The target was a DUF4259 domain-containing protein from Bradyrhizobium.

Target sequence: MARPKWLSGFAVPIAFCAVILCSDPASAGGWAADTLANDDASDLLGQIVPNGSVELIRSALDAALTPVSPVNDERASRALAAAEMVAAMMGSPSRYLPAPCKEWAALHSKDANRDLIQLAVRTVDRVVKDSGTQELMQEGGAKNLQDWQMSVTNLKARLISR

Starting binder: SRRRNSRIISIIEKVIAEMFKKGKVDEDNKETLKKLIRKFKERSADDNPNSSDLFDRLEQAIDDEDSDPKGIREAFLEILRDFRSA

Here is the predicted structure of the unmutated complex.
Amino acid sequence: MARPKWLSGFAVPIAFCAVILCSDPASAGGWAADTLANDDASDLLGQIVPNGSVELIRSALDAALTPVSPVNDERASRALAAAEMVAAMMGSPSRYLPAPCKEWAALHSKDANRDLIQLAVRTVDRVVKDSGTQELMQEGGAKNLQDWQMSVTNLKARLISR
Amino acid sequence: SRRRNSRIISIIEKVIAEMFKKGKVDEDNKETLKKLIRKFKERSADDNPNSSDLFDRLEQAIDDEDSDPKGIREAFLEILRDFRSA
């Protein structure tokens, strides 16, 4: 399946990333995108928008609440993207969420019930504390970890601000 | 797969970019980069069996007493080129 055109500006090819590395790093002022700027997030969002069902969001959130520790990076990344969609359904979308995802979330705002929001908060708390994503960011040094932690903190604040 | 490696590649690129920003291979970033390269090598071993020599060159570029960010970046880009071809 061809990737949706609205994801083209998000998914940066490895060769293009190497060019960005040579000129001006994308990390300048970009920490708020860290929950969304990865291939696992793009893949999930691409599945949600055409299908019209909140169940993919719920399934991705629930998958991160596994008894297996730590939550692997793929599951954690999908879970944070799902939580970003919940925040968007509540009326607080990340500015880095693609326009079709914001539109989808607005149309499904009634599905952001208390149980789904609480699931998203539990999932975010698990991922920030106990995930392969957290471990990789820590391995990448203080700036990588801090940027990612700020993005997750911002997401949680949007999930609990009602 | 591309998904499995895209995050660790991105983190490595950020560490290299920090070295360019500082204009040198400082000890903290050097240690961080060595840990990340080892993890990347481990995760890619099954998918890229011909890459062992390229990882050795990157590790040598990092450990060189005269190491600089350009030499490290060039060695890393060779790995990425090989990874795309596989």
């Amino acid at each position: 399946m061809a990737r949706p055109k609205w994801l083209s500006g998000f998914a940066v090819p490895i060769a293009f990333c190497a060019v960005i590395l040579c000129s001006d790093p994308a990390s300048a002022g970009g920490w708020a995108a860290d929950t969304l700027a990865n291939d696992d997030a793009s893949d999930l969002l691409g599945q949600i928008v055409p299908n019209g069902s909140v169940e993919l969001i719920r399934s991705a959130l629930d998958a991160a609440l596994t008894p297996v520790s730590p939550v692997n990076d793929e599951r954690a990344s999908r879970a944070l993207a799902a939580a970003e969609m919940v925040a968007a359904m509540m009326g607080s979308p990340s500015r880095y969420l693609p326009a079709p995802c914001k539109e989808w979330a607005a149309l499904h705002s009634k599905d952001a019930n208390r149980d789904l929001i609480q699931l998203a908060v539990r999932t975010v708390d698990r991922v920030v504390k106990d995930s392969g994503t957290q471990e990789l960011m820590q391995e990448g040094g203080a700036k990588n970890l801090q940027d990612w932690q700020m993005s997750v903190t911002n997401l949680k604040a949007r999930l609990i601000s009602r | 797969s591309r998904r499995r490696n895209s995050r660790i590649i991105s983190i490595i690129e950020k560490v290299i970019a920090e070295m360019f920003k500082k204009g040198k291979v400082d000890e903290d970033n050097k240690e961080t980069l060595k840990k990340l390269i080892r993890k990347f090598k481990e995760r890619s071993a099954d998918d890229n069996p011909n890459s062992s020599d390229l990882f050795d060159r990157l590790e040598q570029a990092i450990d060189d007493e005269d190491s600089d960010p350009k030499g490290i970046r060039e060695a890393f880009l060779e790995i990425l080129r090989d990874f795309r071809s596989a």

All structures and outcomes were computational predictions, and none was measured in the laboratory.

## Mutant 1

Substituting binder residues Arg7 to Pro, Ile9 to Leu, Ile11 to Leu and Glu13 to Arg yielded a weaker predicted grip than the starting design, the initial running best. Arg7 had formed a salt bridge with target Asp73 and, like Ile11, rested against target Leu136 and Met137. The mutant could not be placed reliably, perhaps because proline distorted the first helix.

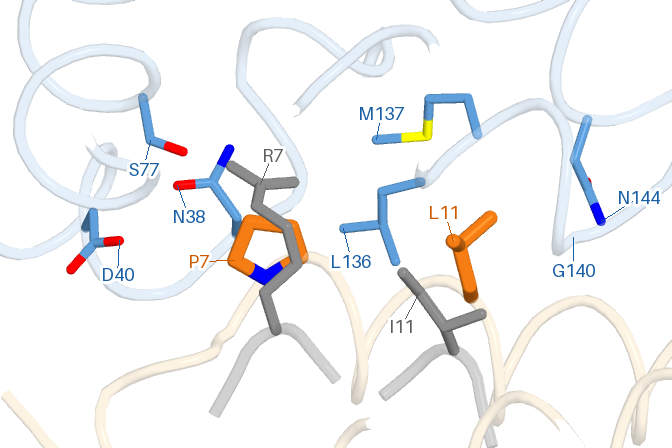
Arg7 to Pro and Ile11 to Leu (old side chains gray, new orange), with target residues including Ser77, Leu136 and Met137 in blue. The close-ups each come from a single predicted structure, whose polar contacts are dashed; the text follows the consensus of the predictions, so the two can differ.

## Mutant 2

Versus the running best, Lys14 to Glu, Leu36 to Ala, Leu77 to Ala and Arg84 to Leu gave far worse predicted binding. No dependable complex emerged. Lys14 had paired with target Asp34, which glutamate would probably repel, and alanine may have been too short to replace Leu36 against target Glu139 and Gly140.

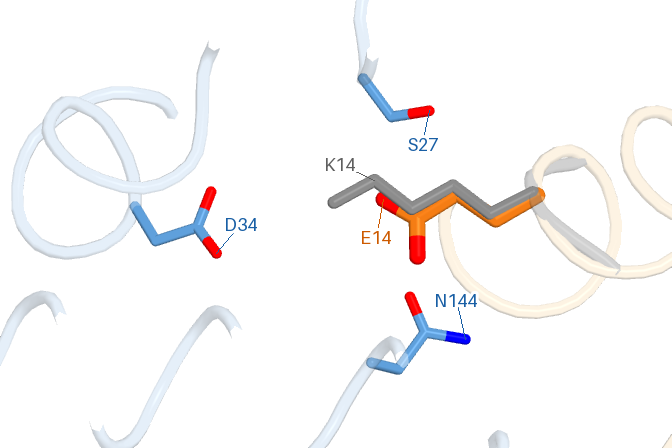
Lys14 to Glu, overlaid on the earlier pose, with target Ser27, Asp34 and Asn144.

## Mutant 3

The computed effect of Arg3 to Asn with Arg43 to Val was neutral, and neither was retained. Salt bridges from Arg3 to target Asp40, Asp43 and Glu74 gave way to hydrogen bonds with the two aspartates, while position 43 lost a marginal contact with target Leu136. The binder shifted, bringing its Leu77 against target Cys17.

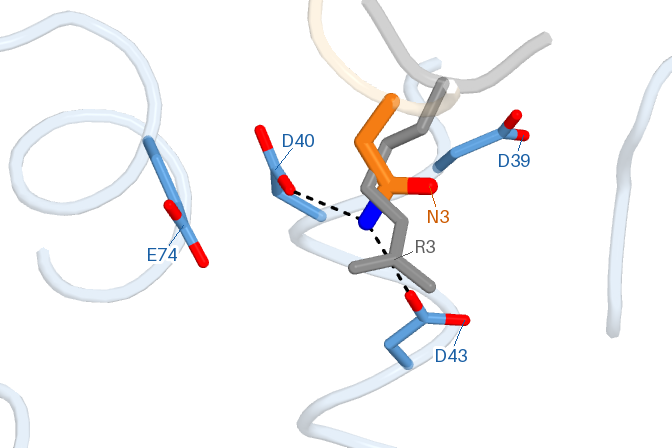
Arg3 to Asn, with target Asp39, Asp40, Asp43 and Glu74.

## Mutant 4

Glu13 to Asp with Arg84 to Gln was, in a word, neutral in the predictions, and was not kept. Position 13 went from grazing target Ala18 to grazing target Ala15 and Val19, and position 84 had no stable partner before or after.

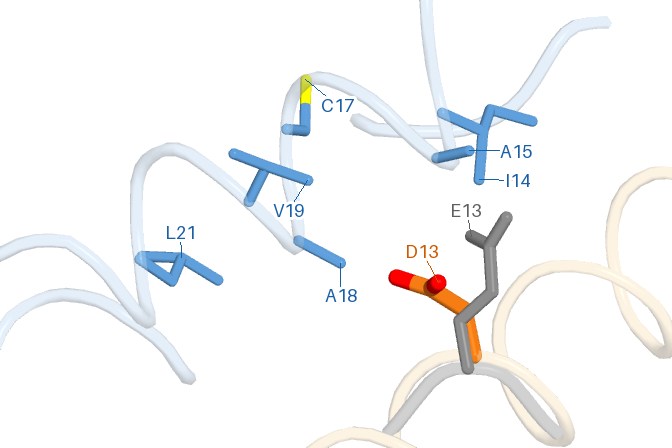
Glu13 to Asp, with target Ala15, Ala18 and Val19.

## Mutant 5

The mutant carrying Arg2 to His and Arg3 to Lys was predicted to bind about as tightly as the running best, which stayed in place. In a shifted pose, His2 lost the salt bridge to target Asp39, and Lys3 kept only the one to target Asp43. These loop charge pairs therefore seemed to contribute little.

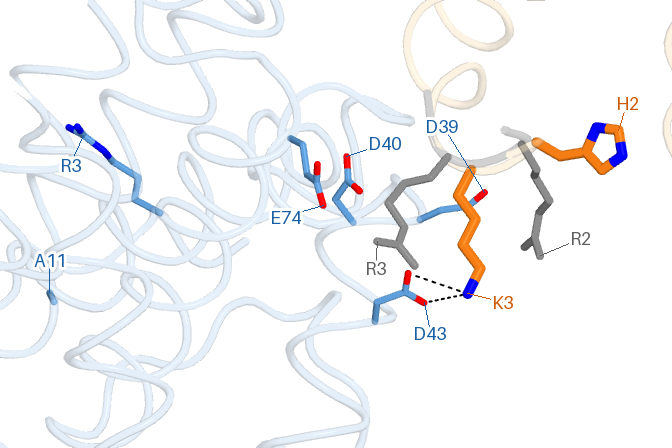
Arg2 to His and Arg3 to Lys, with target Asp39, Asp40, Asp43 and Glu74.

## Mutant 6

When Ile11 to Ser and Ala17 to Pro were introduced, predicted binding declined sharply, leaving no credible pose. A small polar serine would cover target Leu136 and Met137 poorly compared with isoleucine. Ala17 had no lasting contact, but proline there may have kinked the first helix.

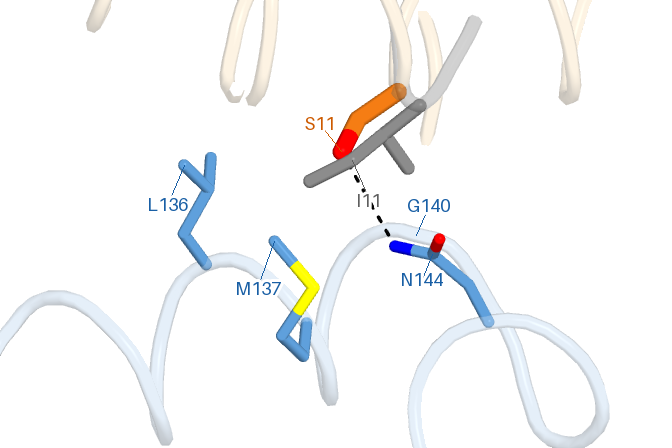
Ile11 to Ser, with target Leu136, Met137, Gly140 and Asn144.

## Mutant 7

Arg73 to Leu with Leu80 to Phe yielded a binder expected to grip less firmly than the running best. Neither original residue, both in the fourth helix, had consistently touched the target, and the mutant's placement was uncertain, so the contacts offered no explanation.

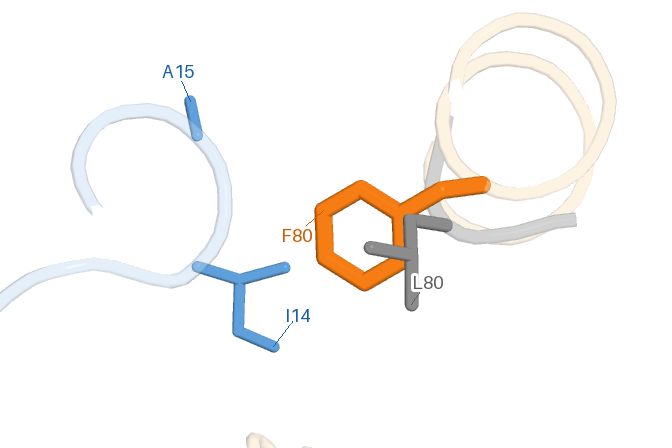
Leu80 to Phe, overlaid on the earlier pose, with target Ile14 and Ala15.

## Mutant 8

Versus the running best, Arg7 to Ser with Ile11 to Leu was predicted to bind better, and both substitutions were carried forward. Ser7 gave up arginine's broad packing and salt bridge but hydrogen-bonded to target Asp73 and Ser77. Leu11 still covered target Leu136 and Met137 and also reached Gly140 and Asn144.

The smaller residue at position 7 may have let the first helix settle more snugly. As the binder shifted, Ile8 met target Leu136, Ser10 hydrogen-bonded to the backbone of target Ala37, and Lys14 paired with target Asp147, although Leu36 left target Gly140.

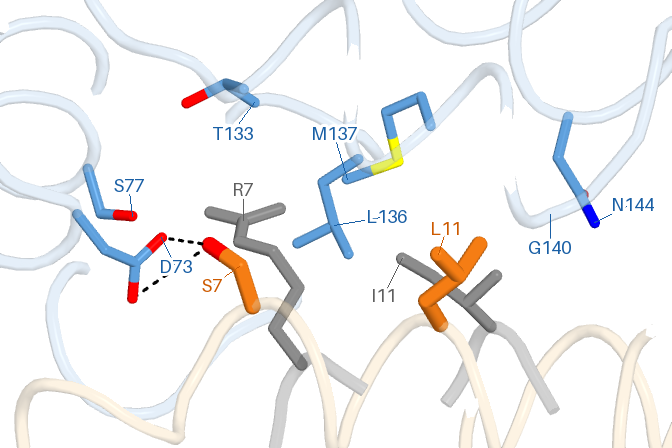
Arg7 to Ser and Ile11 to Leu, with target Asp73, Ser77, Leu136 and Met137.

## Mutant 9

The modelled effect of Asn5 to Ser, Ala17 to Leu and Thr32 to Ile was strongly detrimental. Position 5 stopped brushing target Asp73, position 17 moved from grazing target Ala26 to lying against Pro25, and position 32 stayed on target Gly140. In the altered pose, target Asp73 gained a salt bridge from binder Arg43 but lost a hydrogen bond from binder Ser7, possibly a costly exchange.

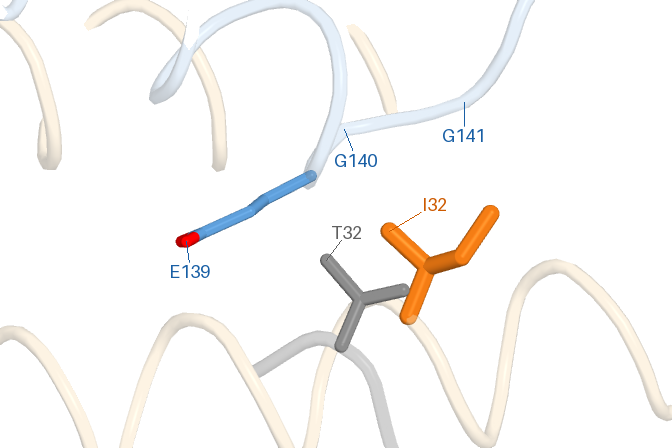
Thr32 to Ile, with target Glu139, Gly140 and Gly141.

## Mutant 10

For Arg3 to Lys, Phe20 to Leu and Leu36 to Asp, the prediction was, in short, much worse. No trustworthy pose was found. Lys3 had been tolerated earlier and Phe20 lacked a stable target partner, so suspicion fell on Asp36, which placed a negative charge where leucine had touched target Glu139.

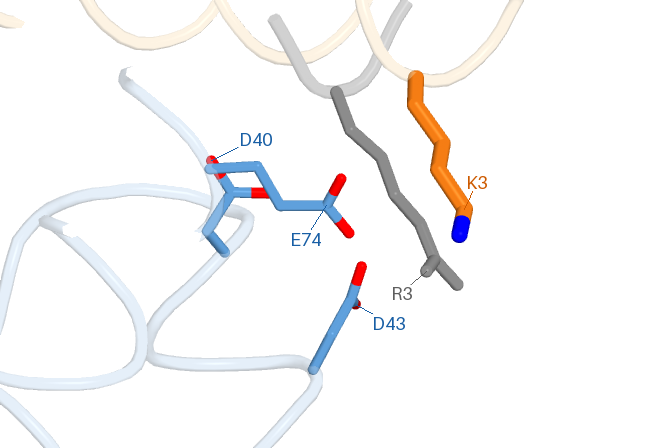
Arg3 to Lys, overlaid on the earlier pose, with target Asp40, Asp43 and Glu74.

## Mutant 11

The mutant carrying Val15 to Ile, Lys21 to Ala, Thr32 to Ile and Asn50 to Gly was predicted to bind more tightly, and became the running best. Position 15 still skimmed target Gly140 and Asn144, and position 32 remained on Gly140. Ala21 lost faint contacts with target Asp24 and Ser27, and position 50 stayed unengaged. Binder Lys14 gained a hydrogen bond to target Asn144 while Leu36 left target Glu139. The new bond may have helped, but no single substitution could be credited.

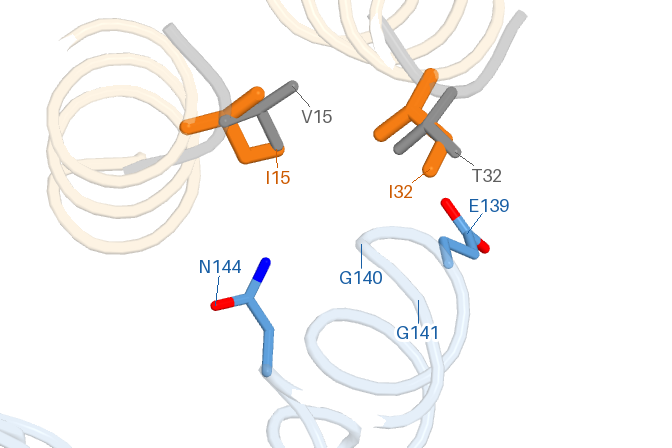
Thr32 to Ile and Val15 to Ile, with target Glu139, Gly140 and Asn144.

## Mutant 12

When Ile32 to Val, Leu36 to Phe and Arg84 to Lys were introduced, computed binding fell steeply and the pose became unreliable. Valine may have reached target Gly140 less well, and phenylalanine may have crowded the space beside target Leu136. Arg84 had by then formed a salt bridge with target Asp39, which lysine might not have reproduced.

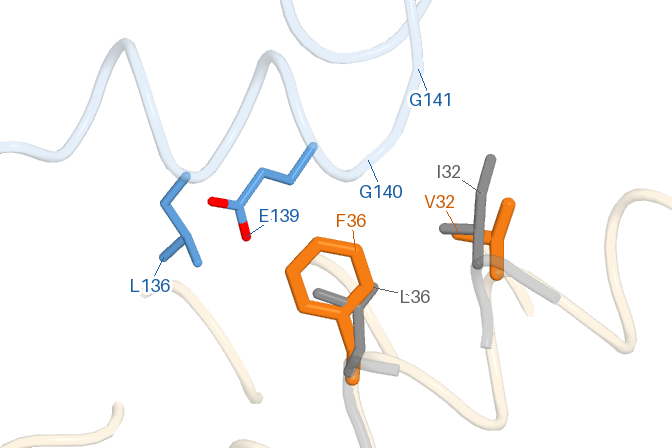
Leu36 to Phe and Ile32 to Val, with target Leu136, Glu139 and Gly140.

## Mutant 13

Arg3 to Glu, Ser6 to Asp, Lys14 to Met and Glu18 to Asp yielded a far weaker predicted grip, with no convincing complex. Arg3 had paired with target Asp43 and Ser6 had hydrogen-bonded to target Asp40, so acids at these positions were probably repelled. Methionine could not replace the salt bridges from Lys14 to target Asp34 and Asp147. Glu18 had only grazed target Lys143.

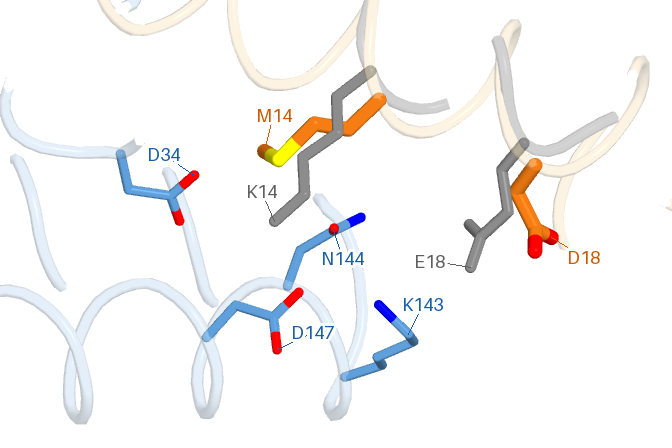
Lys14 to Met and Glu18 to Asp, overlaid on the earlier pose, with target Asp34, Lys143 and Asp147.

## Mutant 14

Versus the running best, Arg3 to Ile, Leu11 to Thr and Arg84 to Pro gave much poorer modelled binding and no reliable placement. The arginines had paired with target Asp43 and Asp39, respectively. Threonine, shorter and more polar than leucine, probably left target Leu136 and Met137 poorly covered, and proline may have frayed the fourth helix.

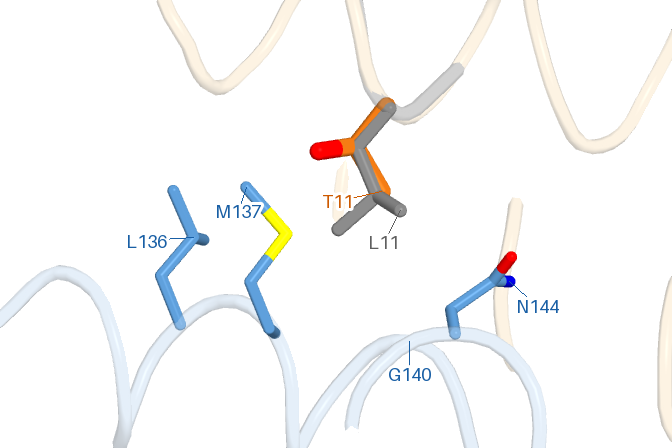
Leu11 to Thr, overlaid on the earlier pose, with target Leu136, Met137, Gly140 and Asn144.

## Mutant 15

The predicted effect of Ile32 to Asn, Lys39 to Met and Arg84 to Asn was severely detrimental. In a shifted pose, Asn32 added a hydrogen bond to the backbone of target Gly140, Met39 lay against target Leu136 and Glu139, and Lys14 met target Trp31. These contacts apparently did not offset the loss of a nonpolar side chain at position 32 and of the salt bridges from Lys39 to target Glu139 and Arg84 to target Asp39.

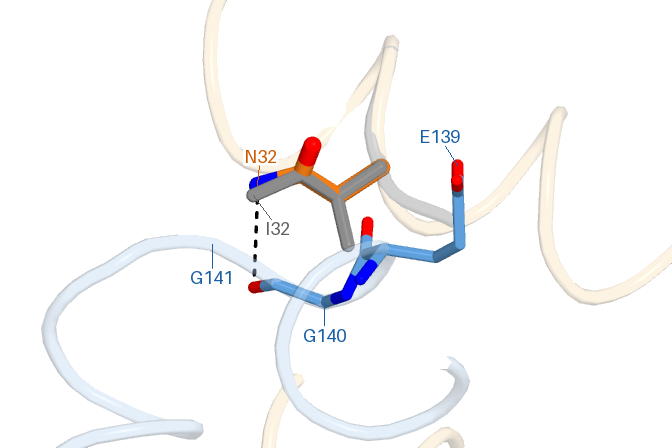
Ile32 to Asn, with the old binder overlaid on the new pose, beside target Glu139, Gly140 and Gly141.

## Mutant 16

For Ile8 to Leu, Arg73 to Phe and Leu77 to Tyr, the prediction was, in a word, better, and all three were carried forward. Position 8 stayed against target Leu136. Binder positions 73 and 77 had lacked stable partners, but in the adjusted pose Phe73 lay against target Val12 and Phe16, and Tyr77 against Val12. The aromatic rings plausibly helped by burying a second hydrophobic patch.

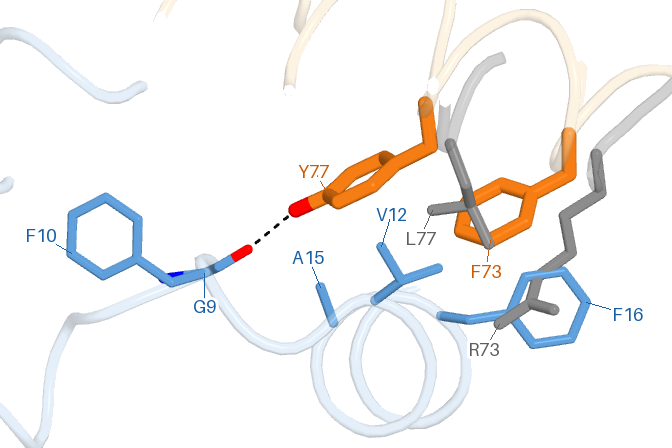
Arg73 to Phe and Leu77 to Tyr, with the old binder overlaid on the new pose, beside target Val12 and Phe16.

## Mutant 17

When Leu11 to Asp and Tyr77 to Trp were introduced, predicted binding dropped greatly, and the binder could not be positioned with confidence. Burying a charge against target Leu136 and Met137 was the likelier cause, although tryptophan may also have fitted poorly beside target Val12.

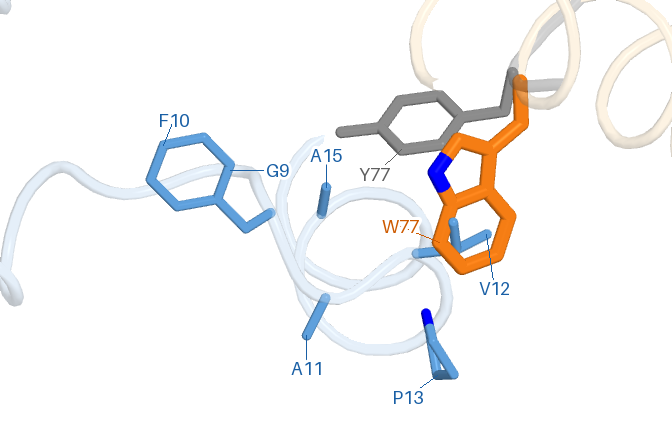
Tyr77 to Trp, overlaid on the earlier pose, with target Phe10, Val12 and Pro13.

## Mutant 18

Ser7 to Tyr, Glu18 to Ser, Lys39 to Tyr and Phe73 to Leu yielded a much looser predicted grip and no dependable pose. A rigid ring probably did not fit beside target Asp73 and Ser77, where serine and flexible arginine had both been accommodated. The substitutions also removed the lysine paired with target Glu139 and the ring covering target Val12 and Phe16, whereas Glu18 had been peripheral.

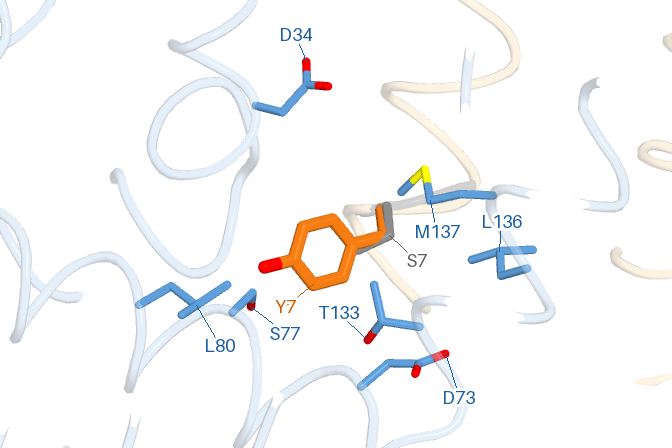
Ser7 to Tyr, with target Asp73, Ser77, Thr133 and Met137.

## Final design

Mutant 16 was the best overall, with far better predicted binding than the start. It combined Arg7 to Ser, Ile8 to Leu, Ile11 to Leu, Val15 to Ile, Lys21 to Ala, Thr32 to Ile, Asn50 to Gly, Arg73 to Phe and Leu77 to Tyr.

Final sequence: SRRRNSSLISLIEKIIAEMFAKGKVDEDNKEILKKLIRKFKERSADDNPGSSDLFDRLEQAIDDEDSDPKGIFEAFYEILRDFRSA

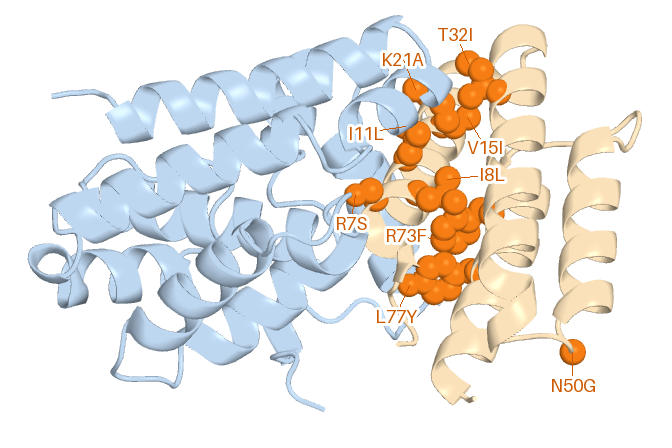
The final complex, with the target pale blue, the binder pale orange and side chains differing from the start as orange spheres.

The predictions favored an interface centred on the binder's first helix. Small hydrogen-bonding serines at positions 6, 7 and 10 engaged target Asp40, Asp73, Ser77 and the Ala37 backbone. Nonpolar Leu8 and Leu11 covered the patch at target Leu136 and Met137, and positively charged Lys14 bridged target Asp34 and Asp147, while Ala17 and Phe20 rested on target Ile20. Elsewhere, the favored residues were isoleucine at position 32 against target Gly140, lysine at 39 opposite target Glu139, and aromatics at 73 and 77 over the patch at target Val12 and Phe16.

Because substitutions always came in groups, individual liabilities remained inferences. The predictions disfavored designs with proline in a helix, a bulky ring at binder position 7, a polar or charged residue at 11, or acids at 6, 14 and 36, near the target's own negative charges.